# Nanobody variants at a strand edge of a universal stress protein

An exposed β-strand poses a mixed chemical problem. Its backbone offers hydrogen bonds only to a partner of matching geometry, while the surrounding side chains, some hydrophobic and some charged, must be accommodated at the same time. Here such a site on a universal stress protein was paired with a 124-residue nanobody. Every structure and outcome below was computed, and none was measured.

Target sequence: MYQHVLLVTDLNDDTDIVASKAKWILDSSPSAQLSVLHVVEETMLGFGYELIPASALHEEIDDERCQVARTRLAEVLARNNLHAHNAKIKTAISGRKGIVDYCNTHAIDLVVIGRHKRTGLSAWLAGATADSILPDVDADLLVVQLGSID

Starting nanobody sequence: EVQLLESGGGEVQPGGSLRLSCAASGFTISDYAMSWYRQAPGKQREWVSYILSDGNTNYAESVKGRFTISRDNAKNTLYLQMSSLRAEDTAVYYCAKQPFGNVVLIRKNSPLVWGQGTLVTVKP

Modelled complex:
Amino acid sequence: MYQHVLLVTDLNDDTDIVASKAKWILDSSPSAQLSVLHVVEETMLGFGYELIPASALHEEIDDERCQVARTRLAEVLARNNLHAHNAKIKTAISGRKGIVDYCNTHAIDLVVIGRHKRTGLSAWLAGATADSILPDVDADLLVVQLGSID
Amino acid sequence: EVQLLESGGGEVQPGGSLRLSCAASGFTISDYAMSWYRQAPGKQREWVSYILSDGNTNYAESVKGRFTISRDNAKNTLYLQMSSLRAEDTAVYYCAKQPFGNVVLIRKNSPLVWGQGTLVTVKP
């Protein structure tokens, strides 16, 4: 029986499919708390041999993406009758990094995450499947296969 | 009643091959994601591979390129073809039914339905 479920979402058109599976888990574990995470990837700019986050040069870019994401997240939660103990929009170099950092700083025992065939949730998981985070977290994964992007 | 019966385990030399089977009854195997797990002596059960209802597959990094999951829908049977076996592949192998066709629980203590397991031993 899970105690702390993390729903990871990229807030795309398939977000409700992933959220419905998180709801299914929570309905069978009524004492579990829900955390919801969306990771906004920092835009990286190349300067010679270095990469610099765009937020270091253009802070409003990341702030605007975070505001749009926050609005979308609130809509997804309301639409799916989900009550999150914590809902977070996190900026990070990559989606994978954001997810792993969140799991390592919270007591998450299940991650619910979507996967597309080629890119998956996967715009953040750089050529990897959702299972690429397994070595770095103690949580189980519930992987929800979504439609092909190709 | 939902039942899963693994078979095909045995002793094999390093570099050898085995094909495991999992006969399913009580449900239609093609309607659900199916997975293989293994448990070495004294270790936690670990995920090996899955196949979704639409035929998409995935593998743990430790077995990628060496193991192939497949199914025969007419026989309602799941397979795991193992090749280039190594001593660290020694384990009891279990098949598992997942709760949906497009959903897989990975690295968890209990999928909803397990088989009894079949032992694979790779000699040192």
């Amino acid at each position: 029986m899970y105690q702390h479920v993390l729903l990871v979402t990229d807030l795309n058109d398939d977000t409700d499919i992933v959220a419905s599976k998180a709801k299914w888990i929570l309905d069978s574990s009524p004492s579990a708390q829900l955390s919801v995470l969306h990771v906004v990837e920092e835009t990286m700019l190349g300067f010679g041999y270095e990469l610099i986050p765009a937020s270091a040069l253009h802070e409003e870019i990341d702030d605007e993406r975070c505001q749009v994401a926050r609005t979308r997240l609130a809509e997804v939660l309301a639409r799916n009758n989900l009550h999150a103990h914590n809902a977070k929009i996190k900026t990070a170099i990559s989606g994978r990094k954001g997810i792993v950092d969140y799991c390592n700083t919270h007591a998450i025992d299940l991650v619910v995450i979507g996967r597309h065939k080629r890119t998956g949730l996967s715009a953040w998981l750089a050529g990897a499947t959702a299972d690429s985070i397994l070595p770095d977290v103690d949580a189980d994964l519930l992987v929800v296969q979504l439609g092909s992007i190709d | 009643e939902v039942q899963l019966l693994e078979s095909g385990g045995g002793e094999v030399q390093p570099g050898g091959s085995l094909r495991l089977s999992c006969a399913a009854s009580g449900f239609t195997i093609s309607d659900y994601a199916m997975s293989w797990y293994r448990q070495a002596p004294g270790k936690q059960r670990e995920w090996v591979s899955y196949i979704l209802s639409d035929g998409n597959t995935n593998y743990a990094e430790s077995v990628k390129g060496r193991f192939t999951i497949s199914r025969d829908n007419a026989k309602n049977t799941l397979y795991l073809q193992m090749s280039s076996l190594r001593a660290e592949d020694t384990a009891v192998y279990y098949c598992a039914k997942q709760p949906f066709g497009n959903v897989v629980l990975i690295r968890k203590n209990s999928p909803l339905v397990w088989g009894q397991g079949t032992l694979v031993t790779v000699k040192p």

Residues are numbered sequentially along each chain, not by an antibody scheme. In the starting model, the binder's third complementarity-determining loop (CDR3) ran along the target strand, with Asn102, Val104 and Ile106 making backbone hydrogen bonds to target Gln145, Val143 and Leu141, respectively. Between them, binder Val103 and Leu105 rested against target Leu142. Binder Pro99 and Phe100 met target Trp24, and Asp54 in CDR2 formed a salt bridge with target Lys117.

Each trial mutated the binder and was compared with the template, meaning the best design up to that point. Mutations were kept only when the variant improved on it.

## The CDR3 strand

Trial 1 put histidine in place of Asn102, arginine in place of Ile106 and valine in place of Arg107. Taken together, these mutations appeared to disfavor predicted binding strongly. In the template, Asn102 and Ile106 paired with the target strand, Ile106 and Arg107 lay against target Leu134, and Arg107 also hydrogen-bonded to that residue's backbone. The variant could not be placed reliably on the target. A charge at the hydrophobic contact of Ile106 was a plausible cause, but the mutations were not separated.

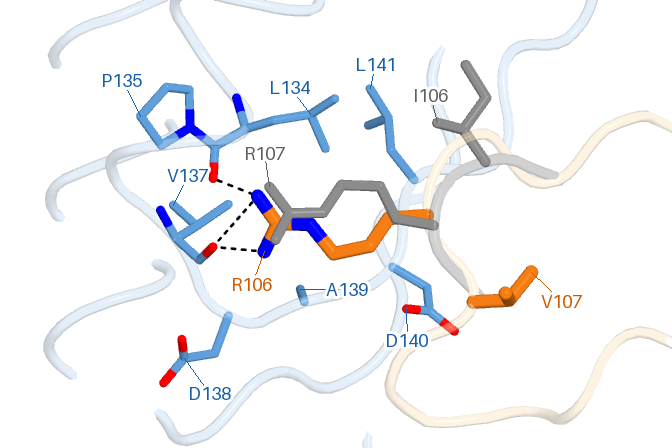
Arginine in place of Ile106 and valine in place of Arg107, with old side chains gray, new ones orange and target residues, including Leu134, Asp140 and Leu141, blue. In every panel, a dashed line is a polar contact in that particular model; the text follows the consensus of the predictions, so the two can differ.

Trial 2 put asparagine in place of Leu105. The predicted consequence was greatly weakened binding. Leucine had covered target Leu142, and no dependable arrangement of the complex emerged without it. Asparagine is similar in size but polar, so this position probably required a side chain that is readily buried against a hydrophobic surface.

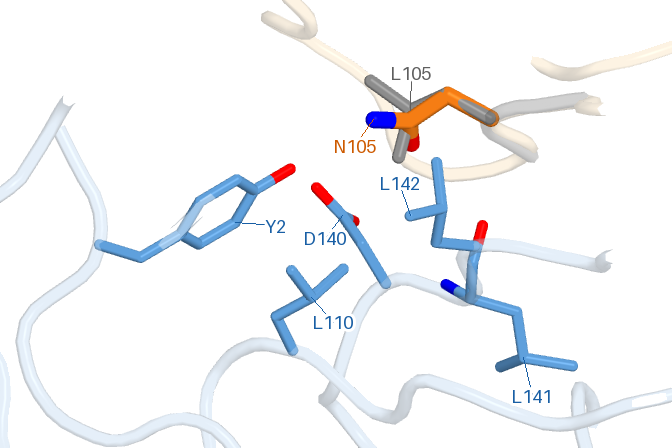
Asparagine in place of Leu105, laid onto the template's pose beside target Tyr2, Leu110 and Leu142.

Trial 3 put isoleucine in place of Val104 and glycine in place of Arg107. The modelled grip on the target tightened. Ile104 kept the backbone pairing with target Val143, as suits a β-branched residue. Gly107 gave up arginine's hold on target Leu134 and only grazed target Asp140, but new contacts formed elsewhere: a salt bridge from binder Lys108 to target Asp138, a backbone hydrogen bond from binder Ser110 to target Asp140, and a hydrogen bond from binder Tyr50 to target Arg115. Glycine's flexibility may have let the loop settle, although neither mutation was tested alone. The variant became the template.

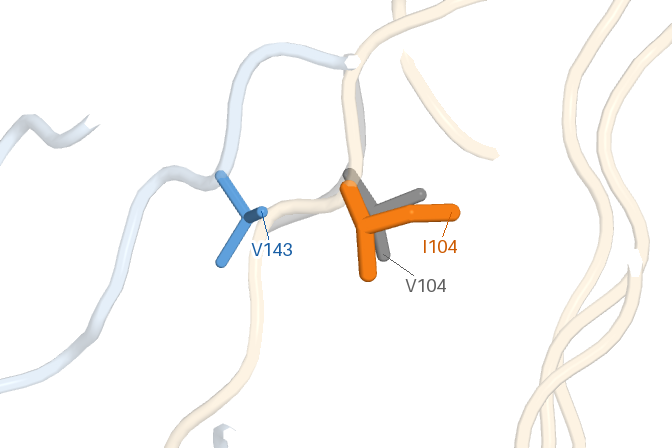
Isoleucine in place of Val104, beside target Val143.

## CDR2 and the far end of the CDR3 strand

Trial 4 put phenylalanine in place of Leu52. The expectation from the model was stronger binding. Both side chains lay against target Gln145, and the hydrogen bond from binder Tyr50 to target Arg115 was lost. A flat ring may have covered the glutamine more fully, though the contacts alone did not explain the gain. Phe52 entered the template.

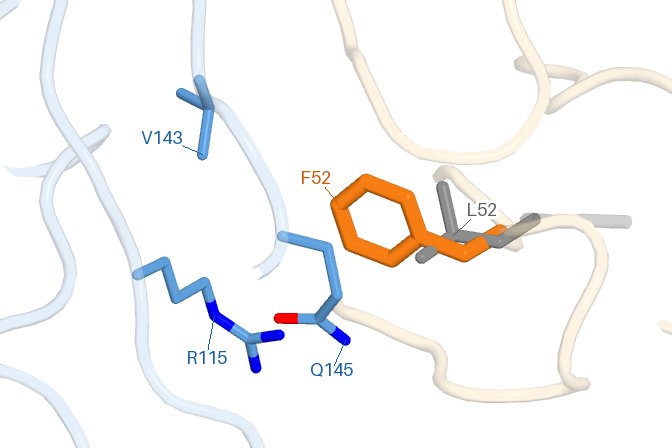
Phenylalanine in place of Leu52, near target Arg115, Val143 and Gln145.

Trial 5 put asparagine in place of Gly107. Predicted affinity diminished relative to the template. Where glycine had only brushed target Leu134 and Asp140, asparagine pressed against Asp140. Binder Trp47 and Tyr50 gained contacts with target Leu134 and Arg115, respectively, but binder Lys108 lost its salt bridge, and binder Asn109 and Ser110 lost their backbone hydrogen bonds to target Asp140. This suggested that a side chain at position 107 displaced the following stretch of loop. Glycine stayed.

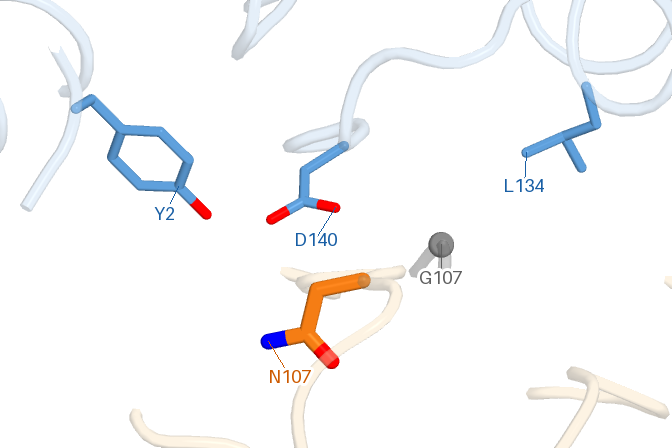
Asparagine in place of Gly107, near target Tyr2, Leu134 and Asp140.

Trial 6 put glutamate in place of Asp54. Taken alone, this variant was predicted to bind about as tightly as the template. The longer acid lost the salt bridge to target Lys117 and made only glancing contact with target Gln145. The bridge therefore seemed to contribute little, as is common for ion pairs exposed to water. Asp54 was retained.

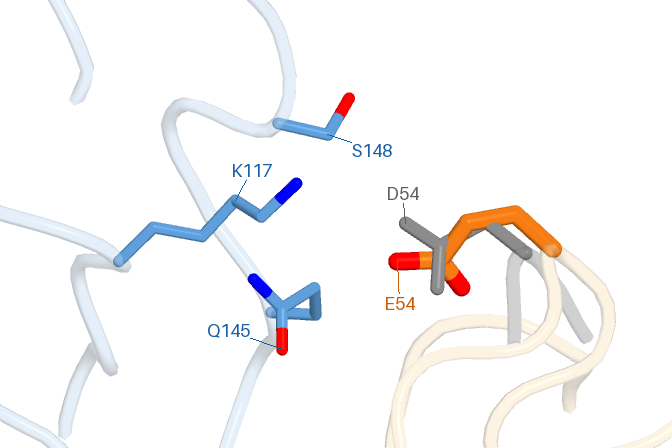
Glutamate in place of Asp54, near target Lys117, Gln145 and Ser148.

## The surface around target Leu142 and the amino terminus

Trial 7 put tyrosine in place of Leu105. On its own, the mutation appeared neutral for predicted binding. The ring kept leucine's contact with target Leu142 and extended to target Tyr2 and Leu110, while binder Tyr50 regained its bond to target Arg115. Unlike asparagine, tyrosine offers a broad nonpolar face, which probably explained why it was tolerated. The added contacts brought no evident gain, and leucine remained.

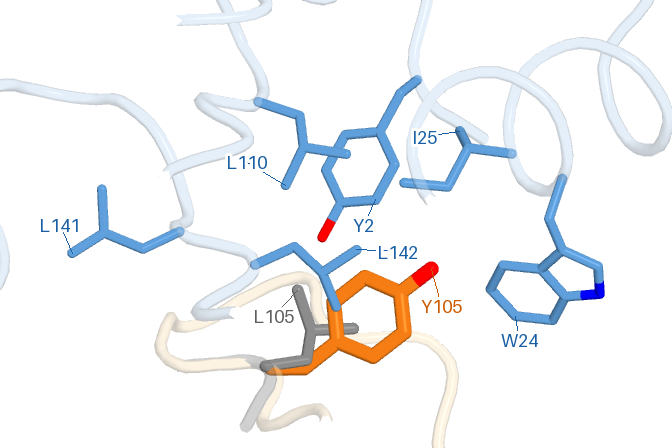
Tyrosine in place of Leu105, among target Tyr2, Leu110 and Leu142.

Trial 8 put valine in place of Pro111. The computed consequence was preserved binding. Proline had rested on target Met1, whereas valine found no lasting partner; the bond from binder Tyr50 to target Arg115 again appeared. The contact at the target's amino terminus was apparently dispensable, and the template was unchanged.

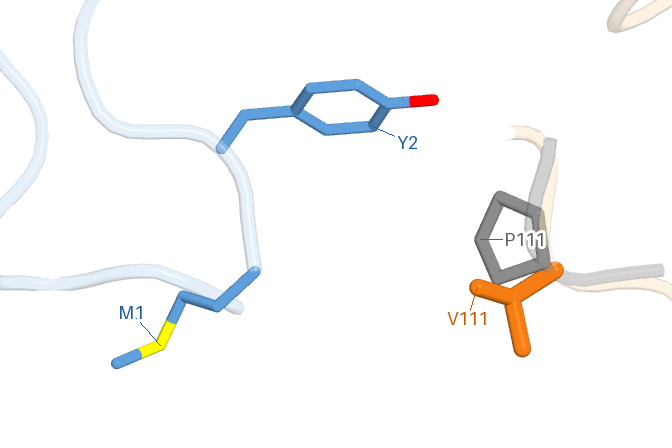
Valine in place of Pro111, near target Met1 and Tyr2.

## Contacts across CDR2 and CDR3

Trial 9 put serine in place of Asn56. The predicted grip neither tightened nor loosened. Asparagine had skimmed target Lys117 and Gln145, and the shorter serine formed a hydrogen bond to Gln145. That bond may simply have replaced one to water, leaving little net benefit. Serine was not adopted.

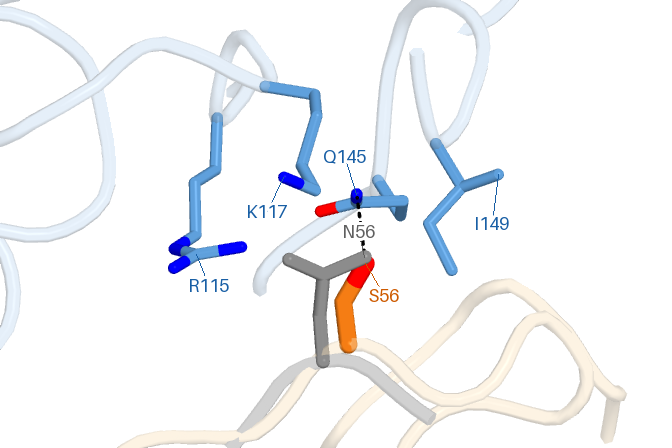
Serine in place of Asn56, near target Arg115, Lys117 and Gln145.

Trial 10 put threonine in place of Phe52, isoleucine in place of Phe100 and leucine in place of Gly107. The model pointed to much weaker binding. Thr52 still met target Gln145, but Ile100 lost the aromatic contact with target Trp24 and scarcely reached target Lys21. Leu107 lay against target Asp140, binder Ser110 lost its bond there, and binder Lys108 exchanged its salt bridge for hydrogen bonds to the backbone of target Leu134 and Val137. The loop changes echoed those seen with Asn107, although removing the aromatic rings could also have contributed. None of the mutations was kept.

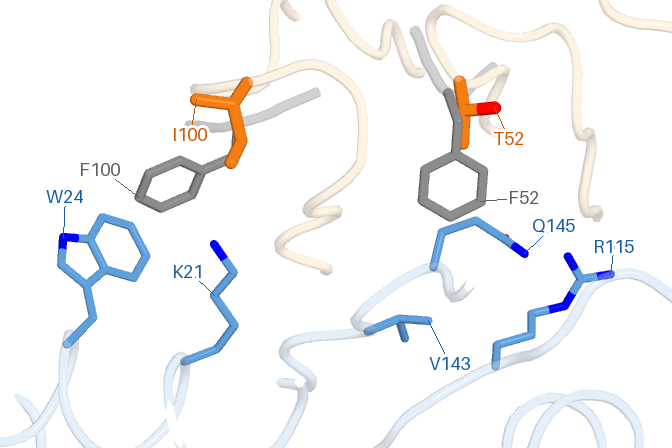
Threonine in place of Phe52 and isoleucine in place of Phe100, with target Lys21, Trp24 and Gln145.

Trial 11 put histidine in place of Asn58, isoleucine in place of Leu105 and proline in place of Ser110. Computed affinity improved over the template. Position 58 traded a hydrogen bond to target Asp131 for both hydrogen bonding and close packing with target Arg115, a combination suited to histidine's polar ring. Ile105 maintained the contact with target Leu142, and binder Asn56 gained a bond to target Gln145. Pro110 sat loosely by target Tyr2 and Asp140, and the backbone bonds from binder positions 109 and 110 to Asp140 disappeared. The histidine contact, isoleucine's preference for strands or proline's rigidity could each have helped. All three mutations passed into the template.

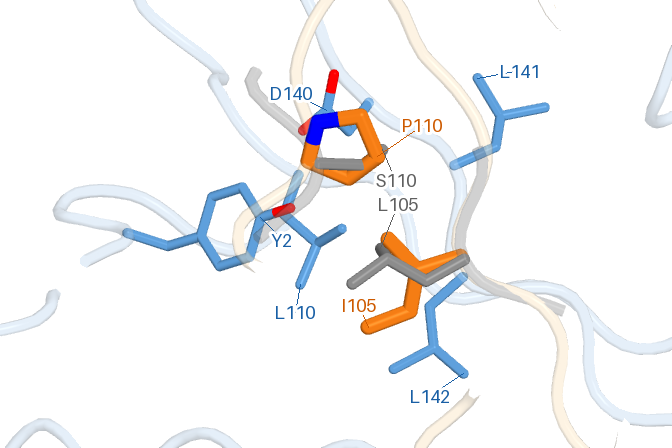
Isoleucine in place of Leu105 and proline in place of Ser110, with target Tyr2, Asp140 and Leu142.

Trial 12 put arginine in place of Tyr50. Taken alone, this variant was expected to bind less tightly than the template. Tyrosine had by now been hydrogen-bonding to target Asp131, but arginine formed no salt bridge with that acid and merely brushed target Gly127. Binder Asp54 and Asn56 lost their bonds to target Gln145, as did binder His58 to target Arg115. A flexible cation near the target's arginine may have unsettled the whole CDR2 face. Tyrosine was retained.

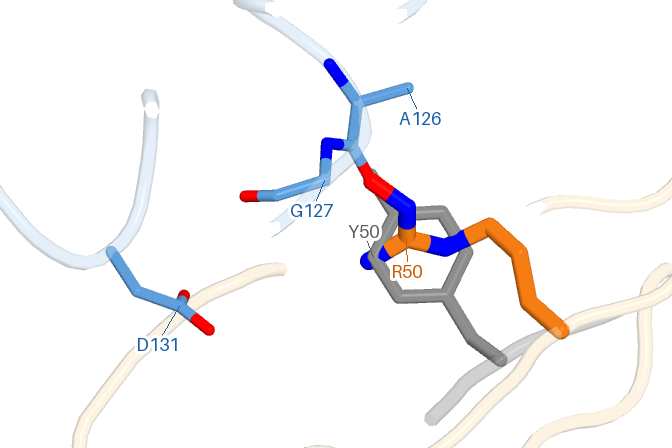
Arginine in place of Tyr50, near target Ala126, Gly127 and Asp131.

## The nonpolar contacts of CDR3

Trial 13 put glutamine in place of Phe100 and phenylalanine in place of Ile105. Together, the mutations appeared neutral for modelled binding. Phe100 had leaned on target Lys21 and Trp24; glutamine stayed against the tryptophan and hydrogen-bonded to the lysine. Phe105 spread from target Leu142 to target Tyr2, Ile25 and Leu110. Binder Ile106 also gained contact with target Val143, while binder Asn56 lost its bond to target Gln145. Both mutations may have been tolerated, or a gain may have offset a loss. Neither was kept.

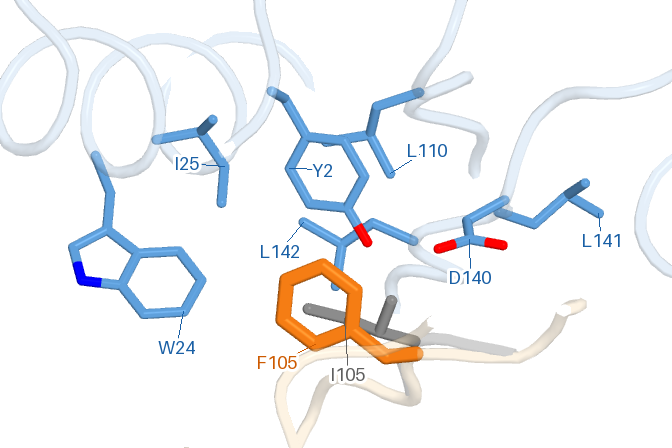
Phenylalanine in place of Ile105, among target Tyr2, Ile25, Leu110 and Leu142.

Trial 14 put leucine in place of Ile106. The predicted result was essentially unchanged binding. The backbone bond to target Leu141 persisted while the side chain shifted from target Leu134 to target Asp131. With strand pairing intact, either aliphatic isomer seemed adequate, and isoleucine stayed.

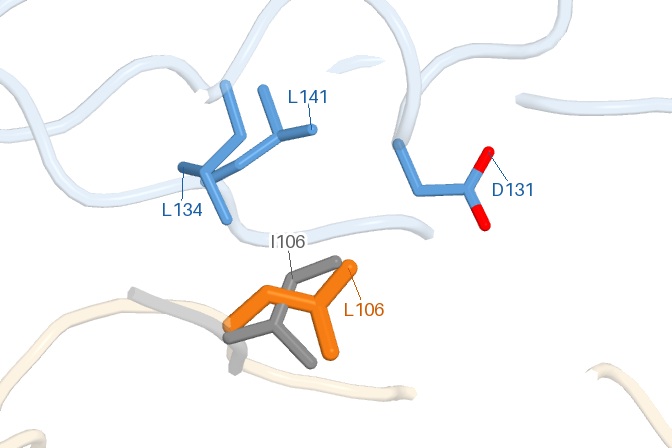
Leucine in place of Ile106, near target Asp131, Leu134 and Leu141.

Trial 15 put alanine in place of Pro111. The computed grip was neither firmer nor looser. Proline lay against target Tyr2 in this template, and alanine made no persistent contact. As with valine earlier, losing this peripheral contact appeared to cost little. The template kept proline.

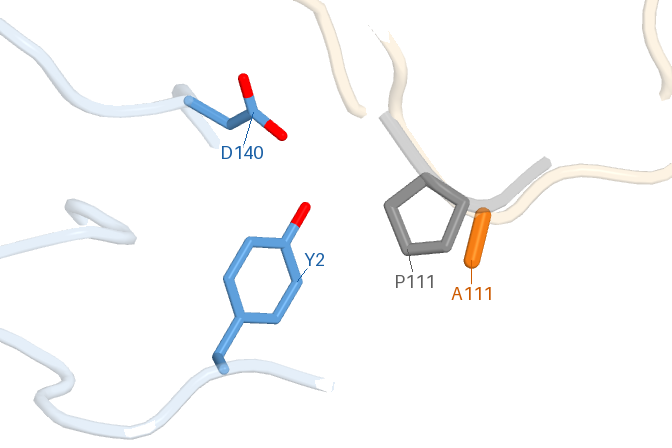
Alanine in place of Pro111, near target Tyr2 and Asp140.

## The rim and the centre of the site

Trial 16 put alanine in place of Asp54, aspartate in place of Pro99 and tyrosine in place of Pro110. The prediction was weaker binding. Ala54 lost the salt bridge to target Lys117 and the hydrogen bond to target Gln145. Asp99 remained against target Trp24, and Tyr110 made fuller contact with target Tyr2 than proline had, but binder Phe100 and Pro111 parted from target Lys21 and Tyr2, respectively. Because the salt bridge had been expendable in trial 6, a charge against the tryptophan or the loss of proline rigidity seemed likelier causes, though none was isolated. The variant was set aside.

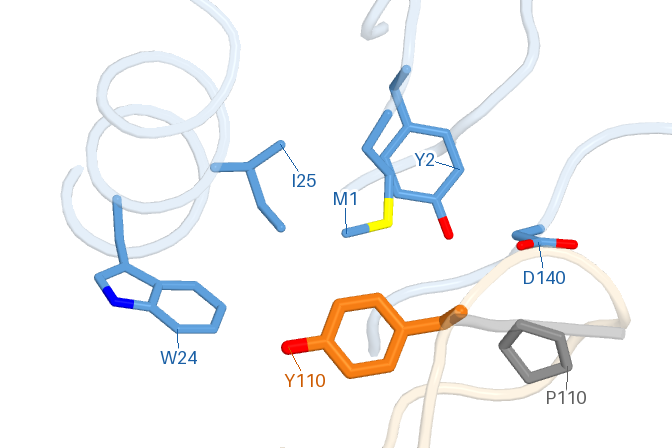
Tyrosine in place of Pro110, near target Met1, Tyr2, Trp24 and Asp140.

Trial 17 put arginine in place of Tyr50, valine in place of Phe100 and tyrosine in place of Ile104. Predicted affinity fell far below that of the template. The original residues had engaged target Asp131, the Lys21 and Trp24 patch, and the Val143 backbone, respectively; the variant's position was too uncertain to assign new contacts. Arg50 had already been unfavorable alone, and the larger loss suggested a further cost from one or both CDR3 mutations. The template stood.

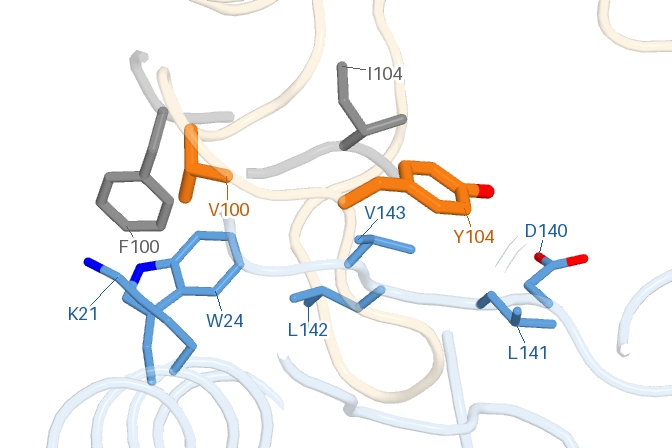
Tyrosine in place of Ile104 and valine in place of Phe100, laid onto the template's pose with target Lys21, Trp24 and Val143.

Trial 18 put phenylalanine in place of both His58 and Ile104. Taken as a whole, the variant was predicted to bind less tightly than the template. Phe58 lay against target Gly127, giving up histidine's interactions with target Arg115, and binder Asn56 lost its bond to target Gln145. Phe104 kept the backbone pairing with target Val143 and added packing against it. The absence of a hydrogen-bonding group at position 58 was a reasonable explanation, but a cost from bulk at 104 could not be excluded. Neither mutation was adopted.

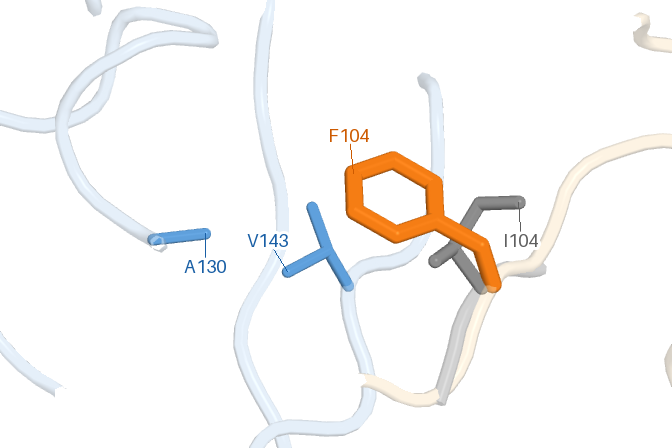
Phenylalanine in place of Ile104, near target Ala130 and Val143.

## The assembled interface

The best design overall came from trial 11. It differed from the start by Phe52, His58, Ile104, Ile105, Gly107 and Pro110, had a confidently modelled interface, and was predicted to bind far better.

Final nanobody sequence: EVQLLESGGGEVQPGGSLRLSCAASGFTISDYAMSWYRQAPGKQREWVSYIFSDGNTHYAESVKGRFTISRDNAKNTLYLQMSSLRAEDTAVYYCAKQPFGNVIIIGKNPPLVWGQGTLVTVKP

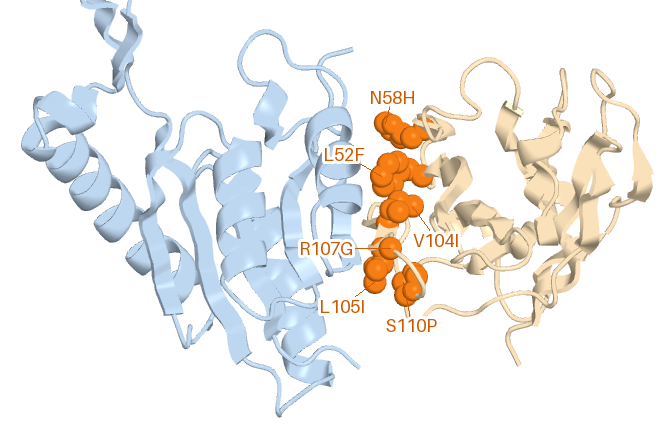
The whole final complex, with the target pale blue, the binder pale orange and the side chains that differ from the start as orange spheres.

## What this target wants from a binder

The predictions favored a CDR3 strand whose positions 102, 104 and 106 paired with the backbone of target Gln145, Val143 and Leu141. Nonpolar side chains accompanied this pairing: valine at 103, isoleucine at 104, and isoleucine or leucine at 106. Binder position 105 needed a hydrophobic face over target Leu142, where aromatic rings fitted without clear advantage. Glycine was preferred at 107, probably because it let binder Lys108 reach target Asp138.

On the flanks, binder Pro99 and Phe100 covered target Trp24. In CDR2, the predictions favored tyrosine at 50 toward target Asp131, phenylalanine at 52 against target Gln145 and, on the evidence of combined mutations only, histidine at 58 beside target Arg115. Binder positions 54, 56 and 111 tolerated the single substitutions tried.

The predictions argued against a small polar residue at 105, arginine at 50 and added bulk at 107. Less certainly, since these changes came only in combinations, they disfavored charge at 99 or 106, β-branched residues at 100 and aromatic rings at 104. An extra contact was not enough by itself to improve predicted binding, particularly when it displaced the contacts of neighboring residues.